How does a small helical protein hold on to a surface where charged and greasy side chains lie side by side? The site considered here, on a bacterial glyoxalase-like domain-containing protein, mixes arginines, acidic residues and hydrophobic groups across strands, loops and a helix. Covering a charge takes away some of its water, a cost the binder has to repay.

The target sequence: MVARGGKHNLTTRIDHFMYAVASLDEGMEWAADTFGVPAAYGGEHIGLGTRNALLSLGSAYLEIIAPDPAQSLEGNAGSQFADLTSGGMVTWAAEGDLRAIARTLETTGMSTEGPHRTQRKTQSGDLLVWDLLFPIGNPHSGRLPFFIDWLECTNPKDTNPVGGEFRALTITTPDADDLTGVLRSVDLDIAVSAGPPALSVAIDSHRGEVLLTSTDETSDMQFGGIH

The starting minibinder, 86 residues long: MTAMEQRFELYDKAQDLVYQYNDAIDEANEDDAKELEAKKKELKKLIKKKLNSSDDEEIEELYDEIKEIFQEFQDELDEKVEEMKQ

Here is the predicted structure of the unmutated complex.
Amino acid sequence: MVARGGKHNLTTRIDHFMYAVASLDEGMEWAADTFGVPAAYGGEHIGLGTRNALLSLGSAYLEIIAPDPAQSLEGNAGSQFADLTSGGMVTWAAEGDLRAIARTLETTGMSTEGPHRTQRKTQSGDLLVWDLLFPIGNPHSGRLPFFIDWLECTNPKDTNPVGGEFRALTITTPDADDLTGVLRSVDLDIAVSAGPPALSVAIDSHRGEVLLTSTDETSDMQFGGIH
Amino acid sequence: MTAMEQRFELYDKAQDLVYQYNDAIDEANEDDAKELEAKKKELKKLIKKKLNSSDDEEIEELYDEIKEIFQEFQDELDEKVEEMKQ
């Protein structure tokens, strides 16, 4: 029997949380003090004006993202973060089958940008390659995640210092039912309630409970998919 | 073409093949799906062994060989997909 047209199973899971700071050095110092474990330098996002540091949270990881002073910040994500007065949650990412996710999001009236394939080398010389997919036309800013596929590479949650255990992601947004519906369509069951825009991530660190939140400066930001 | 460009080109082709295997598996009967899953697993092992860990000198030396291996995977998959239409 030959069948045409099928469905991929959506097995989407939380991948990481993006926390923006104006200075990576200060953000890394903040993370070492807060979690009791220093984050590891990740790399630069050429063309986006950003660089990052990474800290595993067991089942997920934290990305501390900041402007890259070696790049032009004109009109990119780096310029967005440069004037921050305090660190804050911007968005999050979910790992899954990007082609299936893109098809599903189209049924909700949302188009996508990607997959975009990108790469870097680790300090040991190993190649990391991954795909990114960005929702477009998204009324929820960074409260709707972008999507990632680590392909045949080891997920950064398994290769970076462990600063704690991820416990919960909580979202408030004005149109909570719409966001809940979109998330469930891609197999994500996230606690969403109606309210002012906010992302909150609860983490058990060896220094106790840590709550990372969006701020007034970061609550309407997003990463990618912007015109 | 630099070793980095060669490595990325090869990874890109191989990953697109993995996606094509997934599409074929979704349309296959049980026996064909098992066969395709085995070949996909073999391809993924080659990506890890030949592309993720190889240094630049090794990639430059083996580029044409790896490219031909992935082309063989492509040709075999195309033939299997055509067979499944009948």

Every structure and binding outcome described here is computed, not measured. Each round alters the baseline, meaning the best design so far.

What happens with Q15R, on the binder's first helix? The result is a far better predicted binder and becomes the baseline. Q15 lay against the target's R117 and L151, while the arginine keeps only L151. The binder shifts: its D16 gains a salt bridge to target R99, Y19 meets target D97, and F8 gains a backbone hydrogen bond with target R117, as a few other contacts lapse. The benefit may come from this reseating more than from the arginine's own contacts.

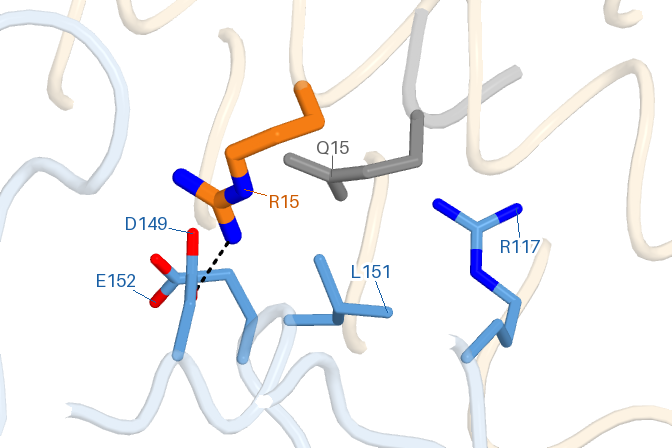
Q15R, with the old side chain in gray, the new one in orange, and target R117, D149, L151 and E152 in blue. Each close-up shows one of several predicted models, with close polar atoms joined by dashes; the text follows the consensus of the predictions, so the two can differ.

How does Y11V/K44H, spanning the first two helices, fare? It makes a far poorer predicted binder. Y11 covered the target's V129 and L151, but the smaller valine reaches only L151. Histidine hardly reaches target E152, with which K44 formed a salt bridge, and the binder moves. Lost hydrophobic cover and lost charge pairing could both contribute.

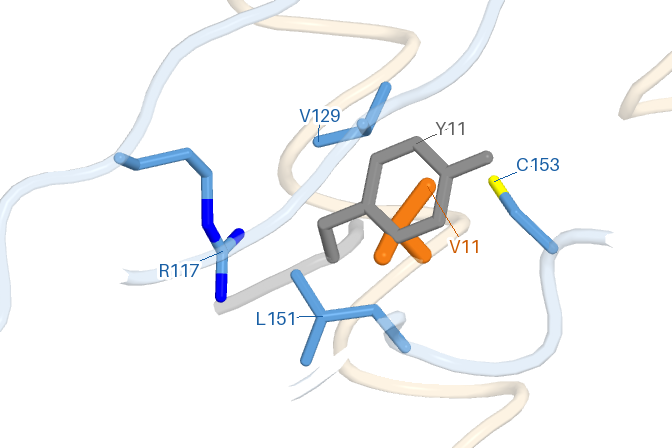
Y11V beside target R117, V129, L151 and C153.

What if D23I/K44Q replaces two charges with neutral groups? This is a much poorer predicted binder, with no reliable placement on the target. In the baseline, D23 pairs with the target's R99 and R103, and K44 with its E152. Neither replacement can form a salt bridge, a likely cause, though their effects cannot be separated.

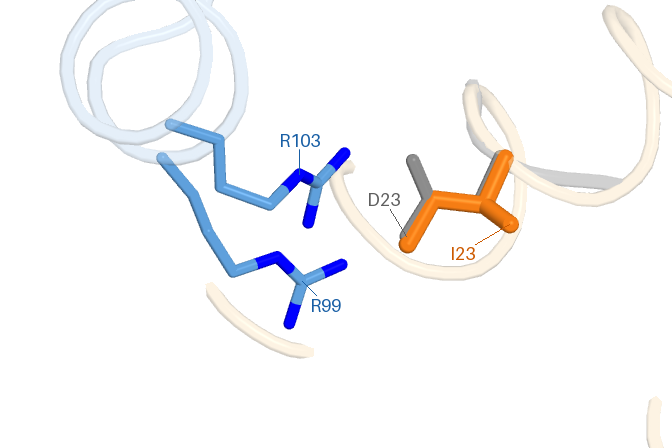
D23I laid onto the earlier pose, with target R99 and R103.

Does it matter which positive residue sits on the second helix, as in K44R? It does: the variant is a poorer predicted binder, so lysine stays. Both side chains rest against target E152 and form a salt bridge with it, leaving the difference unexplained by the contacts.

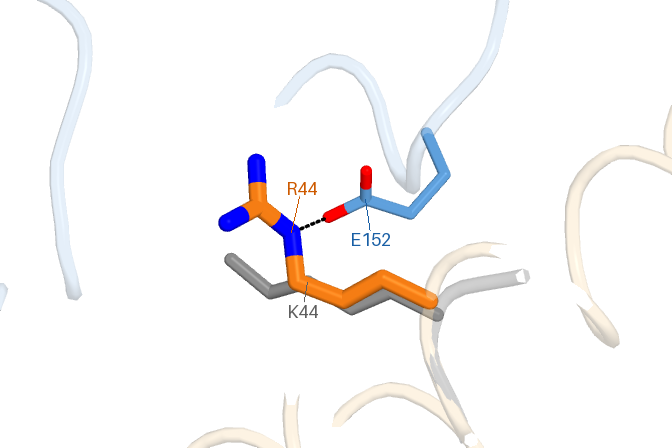
K44R next to target E152.

What does F8K do, early in the first helix? It yields a far poorer predicted binder. The phenylalanine lay across the target's R117, Q119 and V129. With lysine the binder docks differently, and this side chain meets target G109 and hydrogen-bonds to S111. A positive charge is plausibly unwelcome at the old spot beside R117.

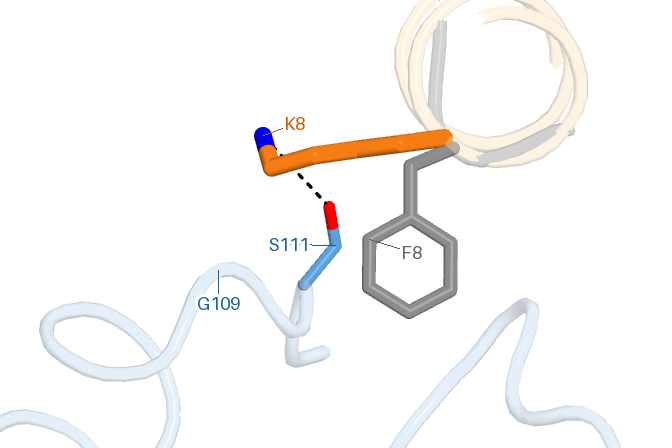
F8K with target G109 and S111, the old binder laid onto the new pose.

And M4I/F8R, one helical turn apart? Again the design is a far poorer predicted binder, this time without a trustworthy pose. M4 only grazed target Q119, so suspicion falls on trading the F8 ring for a positive charge near target R117. That fits F8K, though M4I may contribute.

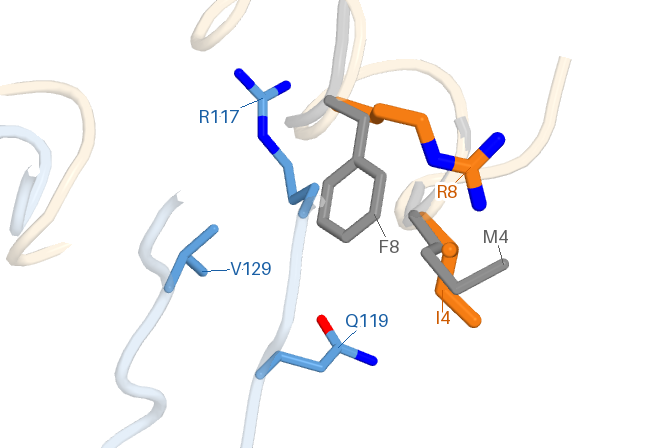
M4I/F8R laid onto the earlier pose, with target R117, Q119 and V129.

Suppose Q20E/D23V moves a negative charge along the first helix: what follows? A much poorer predicted binder results, and its position is uncertain. Q20 merely brushed target R99, whereas D23 paired with both R99 and R103. Whatever the new glutamate offers, it apparently cannot make up for that aspartate.

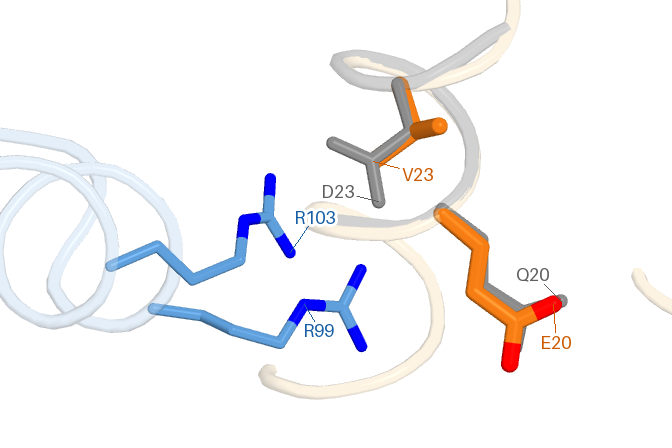
Q20E/D23V laid onto the earlier pose, with target R99 and R103.

How about F8N/L17T, which makes two hydrophobic positions polar? The pair gives a better predicted binder, and both changes join the baseline. N8 keeps the backbone hydrogen bond with target R117 and replaces the ring's packing with another hydrogen bond to that arginine. Binder position 17 has no lasting target contact before or after. The new bond may help, but neither change is tested alone, and the gain comes despite losing the salt bridges from binder D16 to target R99 and from binder K44 to target E152.

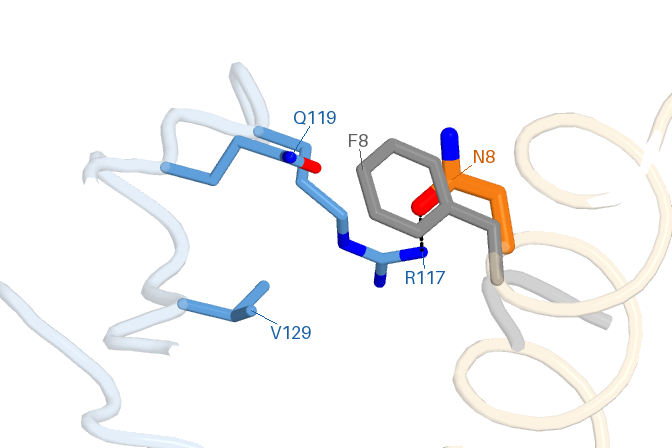
F8N among target R117, Q119 and V129.

Where does N8D/A28L lead? It leads to a far poorer predicted binder. An aspartate might seem a natural partner for target R117, yet D8 retains only the backbone hydrogen bond. In the binder's loop, L28 loses alanine's faint touch on target G6. The pose shifts, breaking salt bridges that the baseline makes from R15 to target D131 and from D23 to target R99. Either change could be behind the shift.

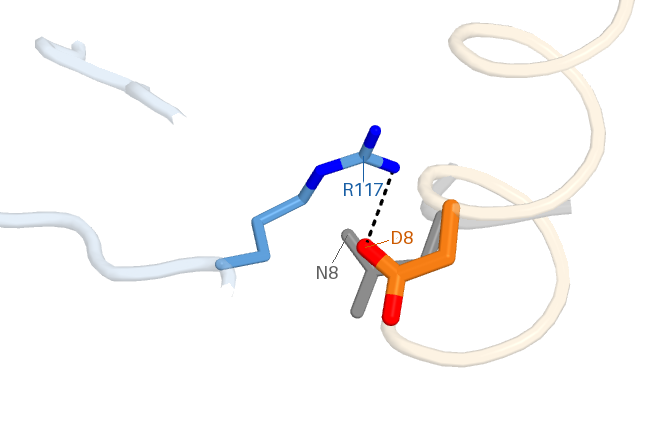
N8D beside target R117.

What difference does one extra methylene make in N22Q, on the first helix? A large one, for this is a far poorer predicted binder. N22 hydrogen-bonds to target D97, while glutamine finds no consistent partner. Since both carry an amide, reach seems to be what matters.

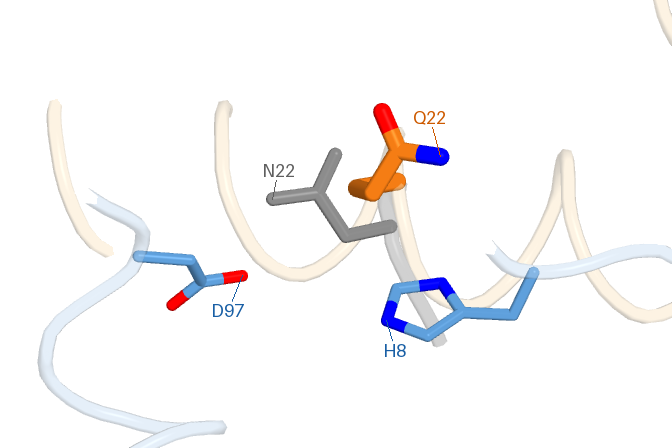
N22Q with target H8 and D97.

What comes of R7I/Y19Q, toward opposite ends of that helix? The variant is a much poorer predicted binder that cannot be placed with confidence. R7 lay against target L127. Y19 nestled against the target's D97, L98 and R99 and hydrogen-bonded to its D149. Glutamine probably cannot fill the ring's place, but its share of the loss is unknown.

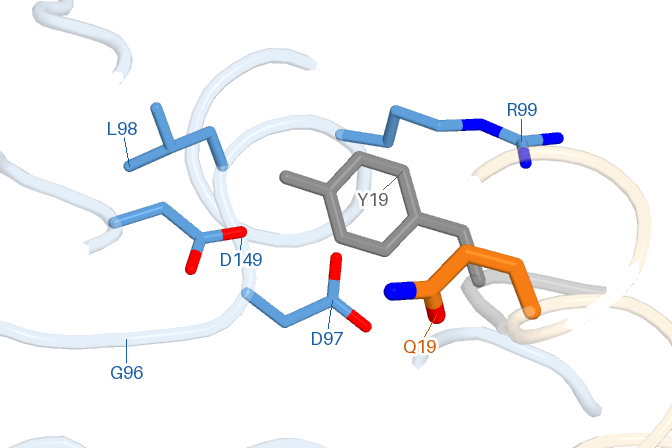
Y19Q laid onto the earlier pose, with target G96, D97, L98, R99 and D149.

Is the outcome any different for R7I/A28R? No, it too is a far poorer predicted binder with no dependable pose. A28 has little contact to lose, and the recurrence of R7I suggests that the arginine's packing on target L127 matters. Still, both designs that enlarge A28 fare badly, so the loop may be sensitive as well.

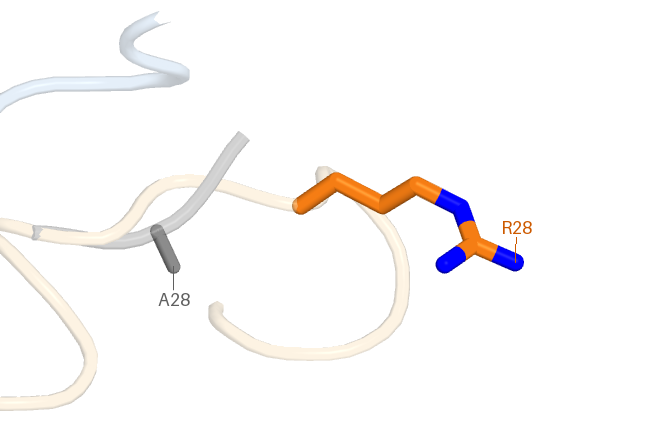
A28R laid onto the earlier pose, with no target residue near enough to draw.

What is the effect of F73Y, which adds a hydroxyl on the third helix? It produces a poorer predicted binder. Neither ring makes steady contact with the target. Elsewhere, binder R15 trades its salt bridge with target D131 for ones with D149 and E152. An indirect effect is possible, but the contacts give no clear cause.

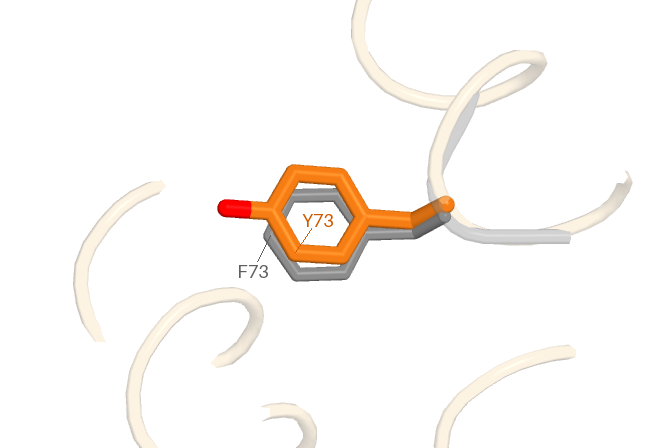
F73Y, with no target residue close enough to show.

How does Q20D work out, back on the first helix? This design is a better predicted binder and takes over as the baseline. Where glutamine skimmed target R99, aspartate forms a salt bridge, and binder Y19 regains a hydrogen bond to the backbone of target L98. Unlike Q20E/D23V, it keeps D23, so two acids face the target's helical arginines, which likely explains the gain.

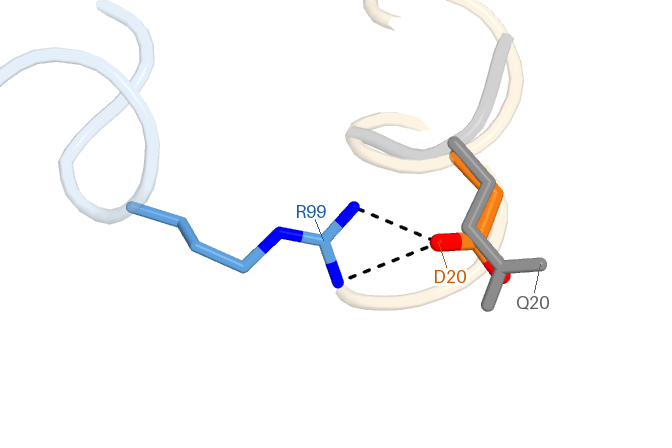
Q20D beside target R99.

What if N8Y puts an aromatic ring back? The variant is about as good a predicted binder as the baseline, which keeps N8. Tyrosine preserves the backbone hydrogen bond with target R117, leans on that residue and hydrogen-bonds to target Q119, while binder K44 recovers its salt bridge to target E152. More contacts need not mean stronger predicted binding.

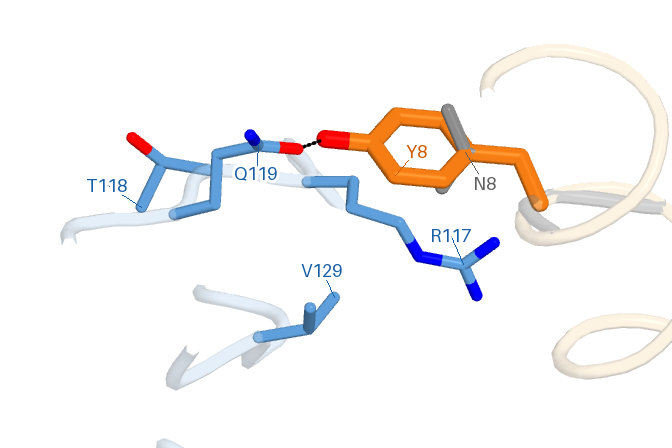
N8Y with target R117, T118, Q119 and V129.

The best design of the series carries F8N/Q15R/L17T/Q20D. It is a far better predicted binder than the start, and its interface is modelled with confidence.

Its sequence: MTAMEQRNELYDKARDTVYDYNDAIDEANEDDAKELEAKKKELKKLIKKKLNSSDDEEIEELYDEIKEIFQEFQDELDEKVEEMKQ

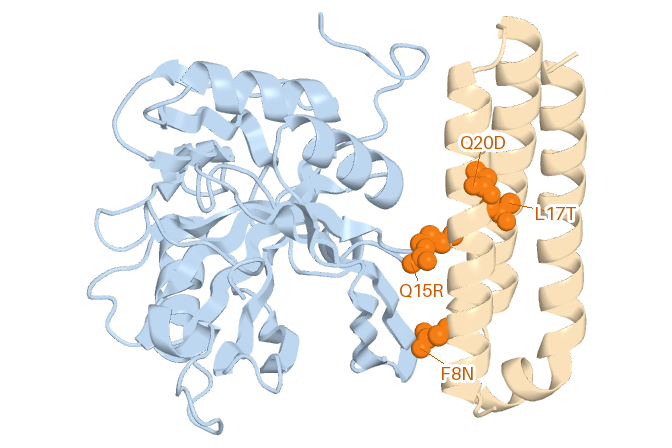
The whole final complex, with the target pale blue, the binder pale orange, and side chains that differ from the start as orange spheres.

So what does this target want? The predictions favor a first helix that matches each patch in turn. Aspartates at binder positions 20 and 23 meet target R99, with D23 also reaching R103, and binder D12 pairs with target R117. Arginine at position 15 lies on target L151 and pairs with D131, while a short amide at 22 reaches target D97. Tyrosines at 11 and 19 cover the target around V129 and L98 respectively, and binder R7 rests on target L127, though these three are tested only in paired changes. On the second helix, lysine is preferred at 44, beside target E152.

Binder position 8 accepts neutral asparagine or tyrosine, whereas every design with a charge there fares badly. The predictions also argue against removing the binder's acid at 23, lengthening N22, or assuming that a position off the interface, such as F73, is free to change.